Engineer: A tryptophan sits among the helices of this site on ribosomal RNA large subunit methyltransferase H, facing a 63-residue minibinder.

Target: MIRINLITVGKLKEKYWRDAAAEYSKRLGAFCKLEIVELNESRLSDSPSEKEIAAALENEAKAMKGYTDIKGAYNIAMCIEGKQLSSEKLSKKLSECGLNGFSTVNFIIGSSFGIAPEIKAKADLRLSMSEMTFPHQLARIMLLEQVYRAFQISANTRYHK

Starting binder: SEKKEEMKKALKEYVEEAKKNGSDDEKNEEAFKEFMRFMQEKDMLNPEMIPEFIEILPDLLFK

Predicted structure:
Amino acid sequence: MIRINLITVGKLKEKYWRDAAAEYSKRLGAFCKLEIVELNESRLSDSPSEKEIAAALENEAKAMKGYTDIKGAYNIAMCIEGKQLSSEKLSKKLSECGLNGFSTVNFIIGSSFGIAPEIKAKADLRLSMSEMTFPHQLARIMLLEQVYRAFQISANTRYHK
Amino acid sequence: SEKKEEMKKALKEYVEEAKKNGSDDEKNEEAFKEFMRFMQEKDMLNPEMIPEFIEILPDLLFK
Repeated sequence: MIRINLITVGKLKEKYWRDAAAEYSKRLGAFCKLEIVELNESRLSDSPSEKEIAAALENEAKAMKGYTDIKGAYNIAMCIEGKQLSSEKLSKKLSECGLNGFSTVNFIIGSSFGIAPEIKAKADLRLSMSEMTFPHQLARIMLLEQVYRAFQISANTRYHK
Repeated sequence: SEKKEEMKKALKEYVEEAKKNGSDDEKNEEAFKEFMRFMQEKDMLNPEMIPEFIEILPDLLFK
């Protein structure tokens, strides 16, 4: 079974989001070893400077290196400038990771300020879900759904129509 | 079920509002909060119903 790490910043603040994440973790257990990693959220002012944002992103990048810098990890950075992939193409990408000897796939969701440039530059794939913005916690759950759908396609089910 | 149909109708309203707002983060966050308030008021914030709307969202947003 491939390992999937969902690397995120901050906690899910509502019980209904935590329950949704738990439900998707249960569903995904048939296909992968899922871990949801919640990095500590940086404390920033209401109008942080570029330097404050960069320092926060650098600290978050340091905190995730134990996941991103391991041998056999394929790193997918979630960012607006990334490529949009259909569910079929994402399914193919995950299958190819297994065939190419990657034991771990990391999906990296940054804070509302994004992901440190060094993490994006080193990522194996930069992926975008949409040009529209979503509330950050909703985006996390939507990504879990997209991963689940990708596995359902690989299992040749009717989930994705 | 009646609850699923009510949820789908409210979700479509959220999506149509979000499409009008485009990349306006404040308006889109408020529109989603209104949808979640509706879900809470109807006692629909449970492990069964949340995946139902999450499953539908990509189809409404992208197709």

Analyst: Every structure and binding effect here is computed, not measured.

Engineer: Binder F32 touches that tryptophan, W17, plus target P135 and L138; I54 touches target Y24, I141, M142 and E145. Suppose we introduce F32Y/I54M?

Analyst: Probably little change in binding, so the start stands. Y32 hydrogen-bonds to W17, while M54 trades E145 for L138.

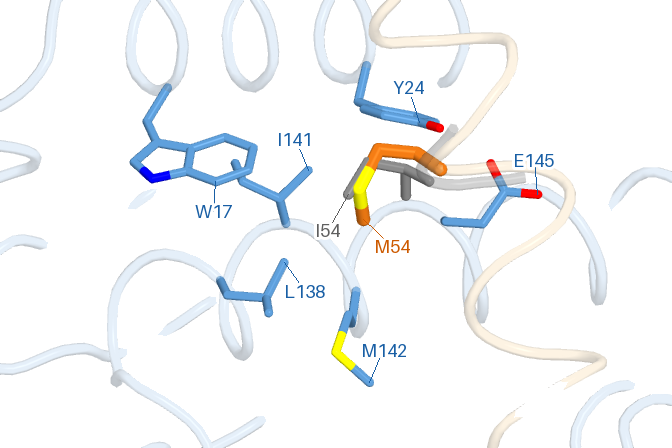
I54M near target Y24, I141 and M142, with old side chains gray, new ones orange and target residues blue. In every panel, a dashed line is a polar contact in that particular model; the text goes by what most predictions agree on, which may be fewer bonds.

Engineer: L57 contacts target L138 and M142, and L61 target M132 and F134. Is the binder improved by L57E/L61Y?

Analyst: It appears not; predicted binding worsens greatly. No reliable pose emerges, but burying a charge in that greasy patch is plausibly costly.

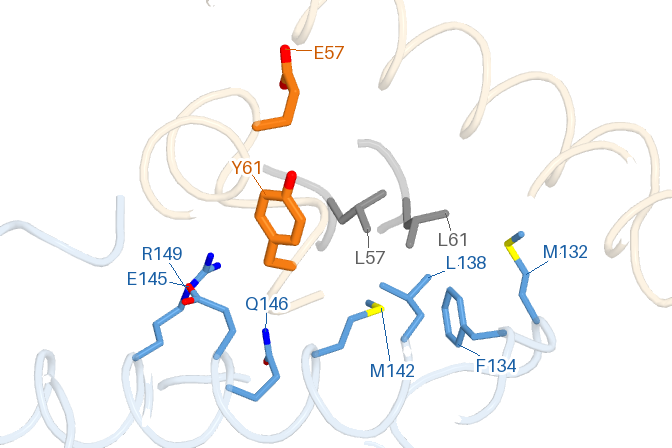
L57E/L61Y overlaid on the earlier pose, near target M132, F134, L138 and M142.

Engineer: D25 hydrogen-bonds to target T133. What's the outcome of D25F/F32Y?

Analyst: A large predicted reduction, with placement uncertain. F32Y was tolerated in another pairing, so suspicion falls on the bulky, nonpolar F25.

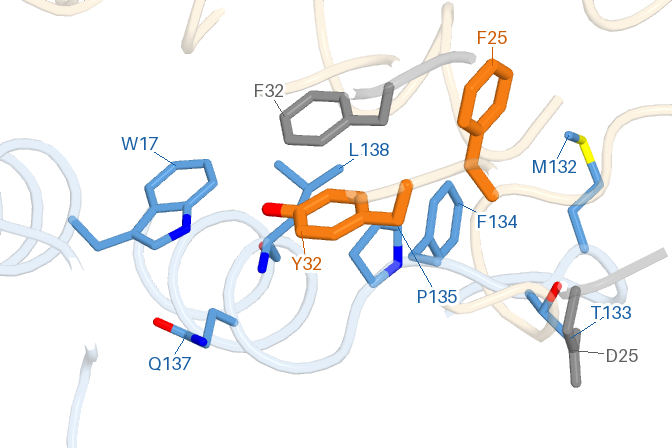
D25F/F32Y overlaid on the earlier pose, near target W17, T133 and P135.

Engineer: M36 rests against target Y16. True or false: D25Y/M36S/I54L makes a weaker binder.

Analyst: True, as predicted. Without a dependable pose, I can't apportion blame among the replacements.

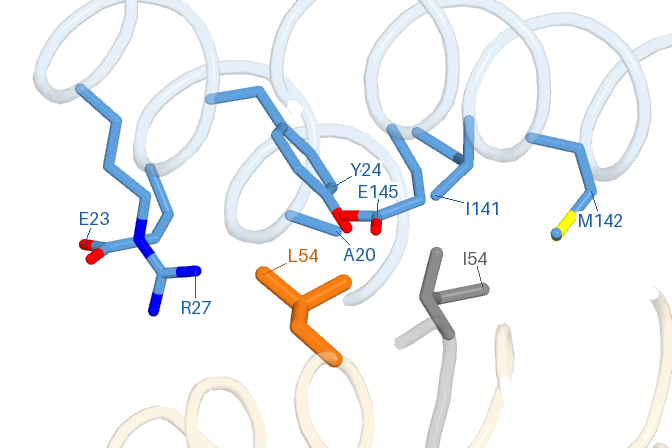
I54L near target Y24, I141 and M142.

Engineer: P51 touches target Y24 and R27. Your verdict on P51Y/L57F: tighter, looser or the same?

Analyst: About the same, computationally. Y51 shifts to target A20 and E23, and F57 adds M132 and F134. Binder F62 loses target S130, perhaps offsetting the gains.

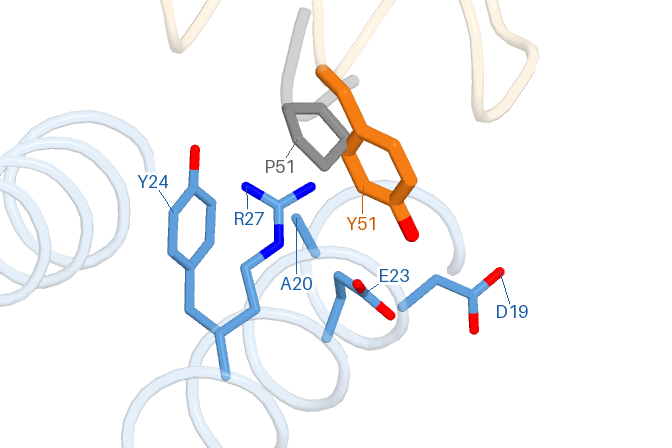
P51Y near target A20, E23 and Y24.

Engineer: D59 forms a salt bridge with target R149. Up, down or flat for D25E/D59E?

Analyst: Flat, in the prediction. E25 still touches target T133 without the hydrogen bond, and E59 loses the bridge, so neither bond seems essential.

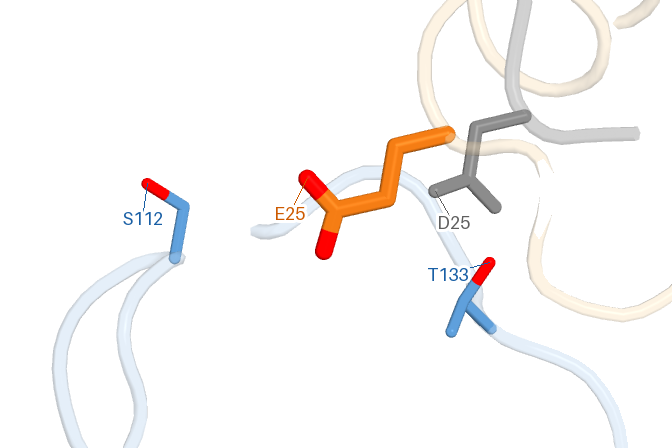
D25E near target S112 and T133.

Engineer: E55 touches target Y159 and makes a backbone hydrogen bond to R149; P58 only grazes target Q146 and R149. Suppose we introduce E55R/P58L?

Analyst: Binding would likely improve, making this the best design so far. L58 nestles against target M142, E145, Q146 and R149, probably filling space proline left empty. R55 adds a hydrogen bond to Y159's backbone, despite sitting near the positive R149. Either could be responsible.

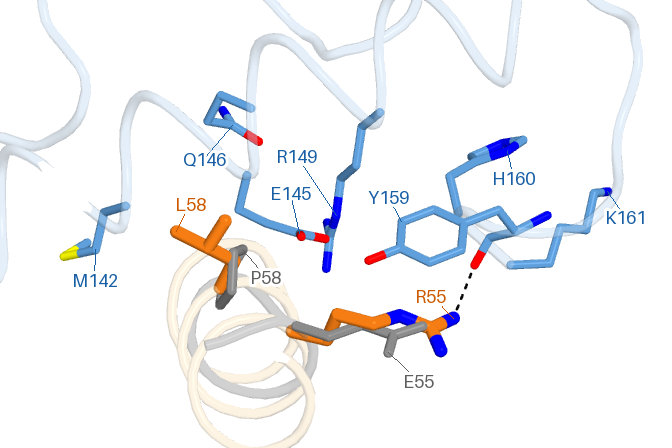
E55R/P58L near target M142, E145, R149 and Y159.

Engineer: I50 touches target Y16 and A20. Is that design improved by F32R/I50V?

Analyst: It appears not; modelled binding worsens. R32 keeps only target P135, and V50 trades Y16 for W17. Arginine probably suits the nonpolar W17 and L138 patch poorly.

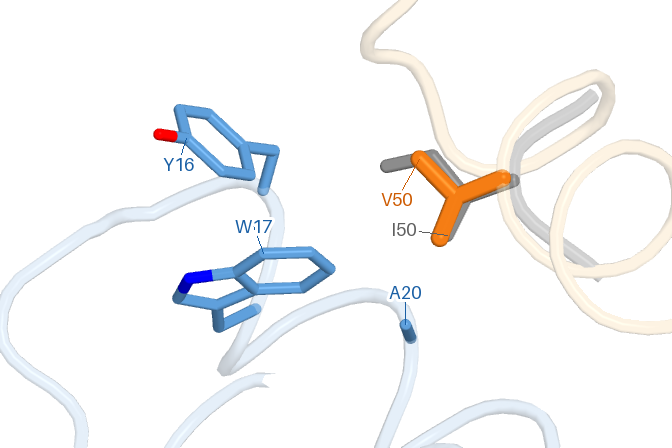
I50V near target Y16, W17 and A20.

Engineer: K4 has no steady target contact; P51 and L57 are as they started. What's the outcome of K4R/P51I/L57V?

Analyst: A predicted improvement, and the new best design so far. I51 adds target E23 to Y24 and R27, V57 keeps only M142, and R4 still makes no steady contact. Binder P47 and I50 gain target D19 and W17, respectively, so the third helix may settle better.

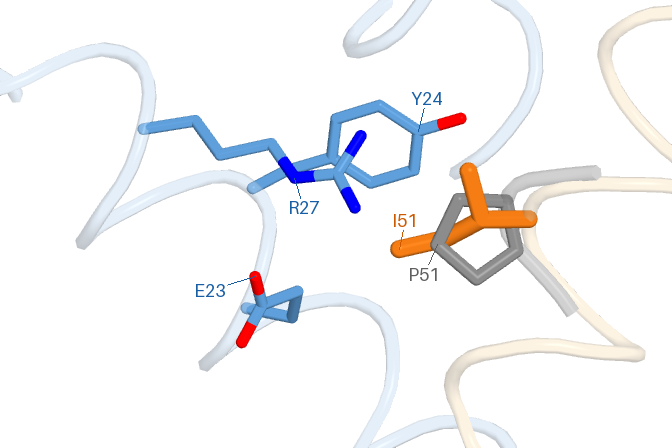
P51I near target E23, Y24 and R27.

Engineer: K19 touches target M132; R55 now lies against target E145 and hydrogen-bonds to Y159. True or false: K19I/R55W weakens binding.

Analyst: True, by prediction. I19 keeps M132, but W55 retains only the backbone bond to target R149, suggesting that arginine's polar reach matters.

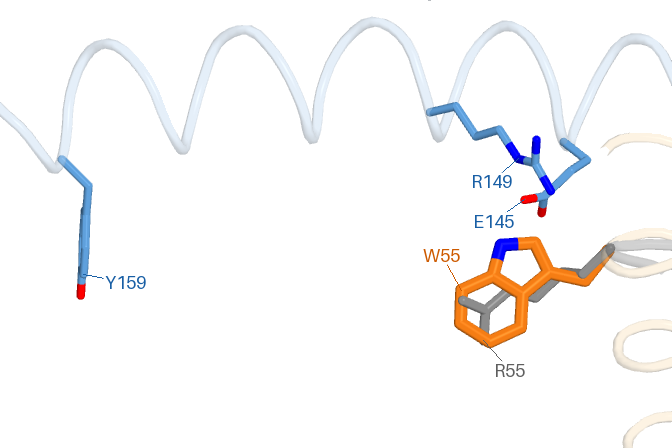
R55W near target E145, R149 and Y159.

Engineer: L45 touches target Y16, I54 lies against target I141, M142 and E145, and L58 spans M142 to R149. Your verdict on L45E/I54L/L58Q?

Analyst: Looser, as modelled. E45 keeps Y16 and L54 adds target Y24. Q58 hydrogen-bonds to target S87 and Q146 but leaves M142 and E145, and binder R55 also loses E145. The new bonds may not repay the lost packing.

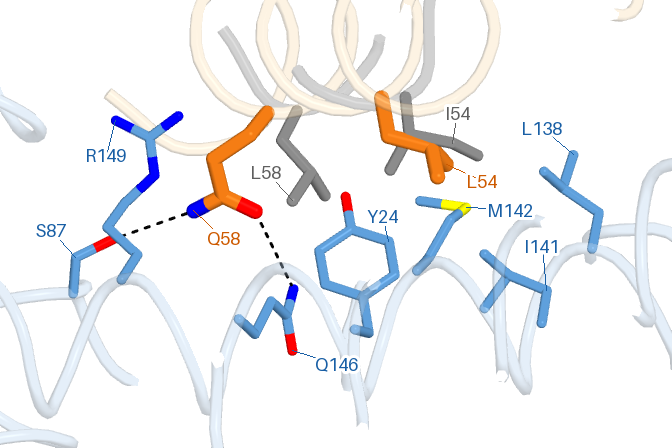
I54L/L58Q near target S87, M142 and Q146.

Engineer: I50 now touches target W17 and A20. Up, down or flat for I50F/I54Y/L58K?

Analyst: Sharply down, in the prediction. F50 adds target Y16, Y54 loses M142 and E145, and K58 puts positive charge beside R149. Binder D25 and N28 lose hydrogen bonds to target T133. Crowding and repulsion may both contribute.

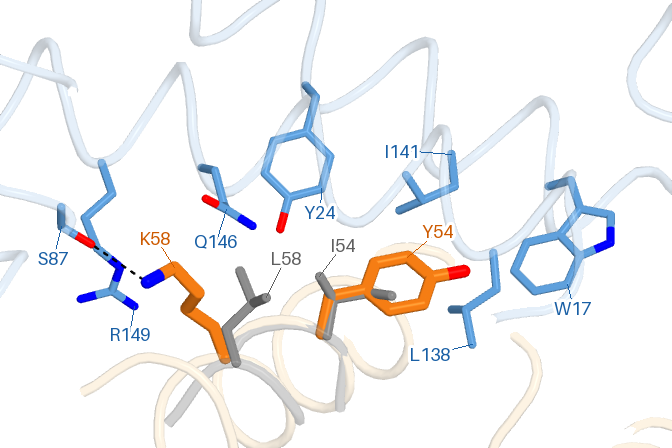
I54Y/L58K near target L138, I141 and R149.

Engineer: Y14 touches target L138. Suppose we introduce Y14M/L58M?

Analyst: Binding would probably weaken. M14 has no steady target contact, M58 loses target R149, and binder R55 loses E145. The flexible methionines seem to fill these spaces less well.

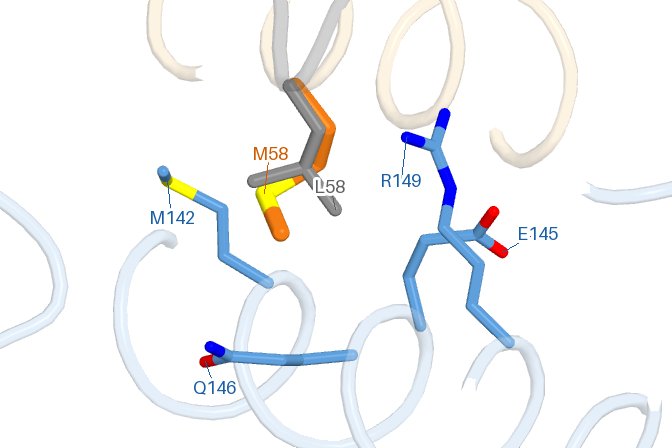
L58M near target M142, Q146 and R149.

Engineer: G22 shares a backbone hydrogen bond with target T133. Is the binder improved by G22P/F32L?

Analyst: It appears not; predicted binding hardly changes. P22 keeps a backbone bond and adds target M132. L32 loses target W17, but binder M36 picks it up, possibly compensating.

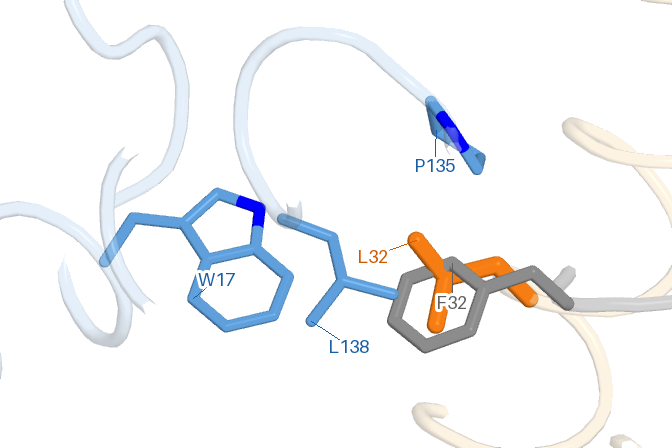
F32L near target W17, P135 and L138.

Engineer: M44 has no steady target contact, and I54 still faces target I141, M142 and E145. What's the outcome of M44L/I54V?

Analyst: A computed improvement, giving the best design so far. V54 keeps those partners, L44 gains none, and binder P47 adds target A20. The smaller valine may fit more comfortably, though the contacts explain little.

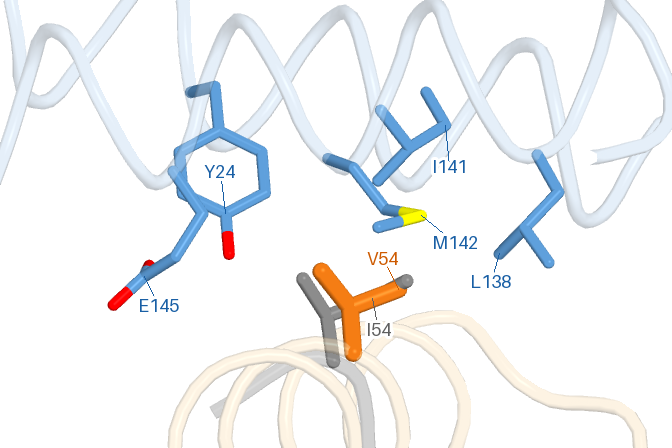
I54V near target I141, M142 and E145.

Engineer: A18 grazes target M132, L45 touches Y16, and I51 touches E23 and Y24. True or false: A18L/L45G/I51L weakens binding.

Analyst: True, and the predicted loss is large. L18 presses on target M132 and F134, G45 almost leaves Y16, and L51 adds A20 and R27. Binder G22 and N28 lose their hydrogen bonds to target T133, perhaps because L18 wedges that loop away.

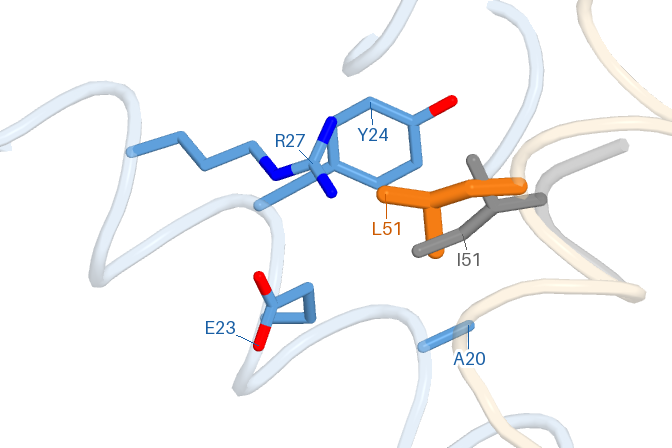
I51L near target A20, E23, Y24 and R27.

Engineer: R55 now forms a salt bridge with target E145. With L45 still against target Y16, what's your verdict on L45Y/R55D?

Analyst: Much looser, as predicted. Y45 keeps Y16. D55 bridges to target R149, but loses Y159 and sits near the negative E145, probably a poor trade.

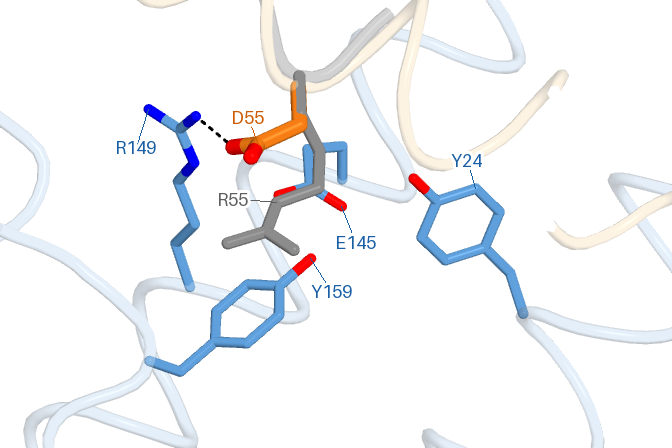
R55D near target E145, R149 and Y159.

Engineer: Which design comes out best overall?

Analyst: The one carrying K4R/M44L/P51I/I54V/E55R/L57V/P58L, predicted to bind far better than the start, with a confidently modelled interface.

Final binder: SEKREEMKKALKEYVEEAKKNGSDDEKNEEAFKEFMRFMQEKDLLNPEMIIEFVRIVLDLLFK

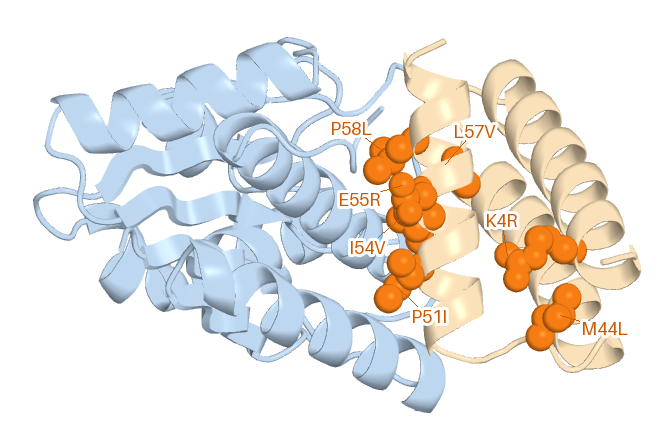
The final complex, with the target pale blue, the binder pale orange and changed side chains as orange spheres.

Engineer: What does this target want from a binder?

Analyst: The predictions favor a nonpolar face on the binder's third helix: isoleucine at 51 against target E23 and Y24, valines at 54 and 57 against M142, leucine at 58 between M142 and R149, and leucine at 61 against M132 and F134. They favor arginine at 55, reaching target E145 and Y159. Binder 32 suits an aromatic or leucine near target L138, with Y14 alongside, while G22, D25 and N28 hydrogen-bond to target T133.

Replacements were only tested in combination, so individual credit is inferred. The predictions argue against charge at binder 32, 57 or 58, aspartate or tryptophan at 55, aromatics at 25 or 54, and added bulk at 18.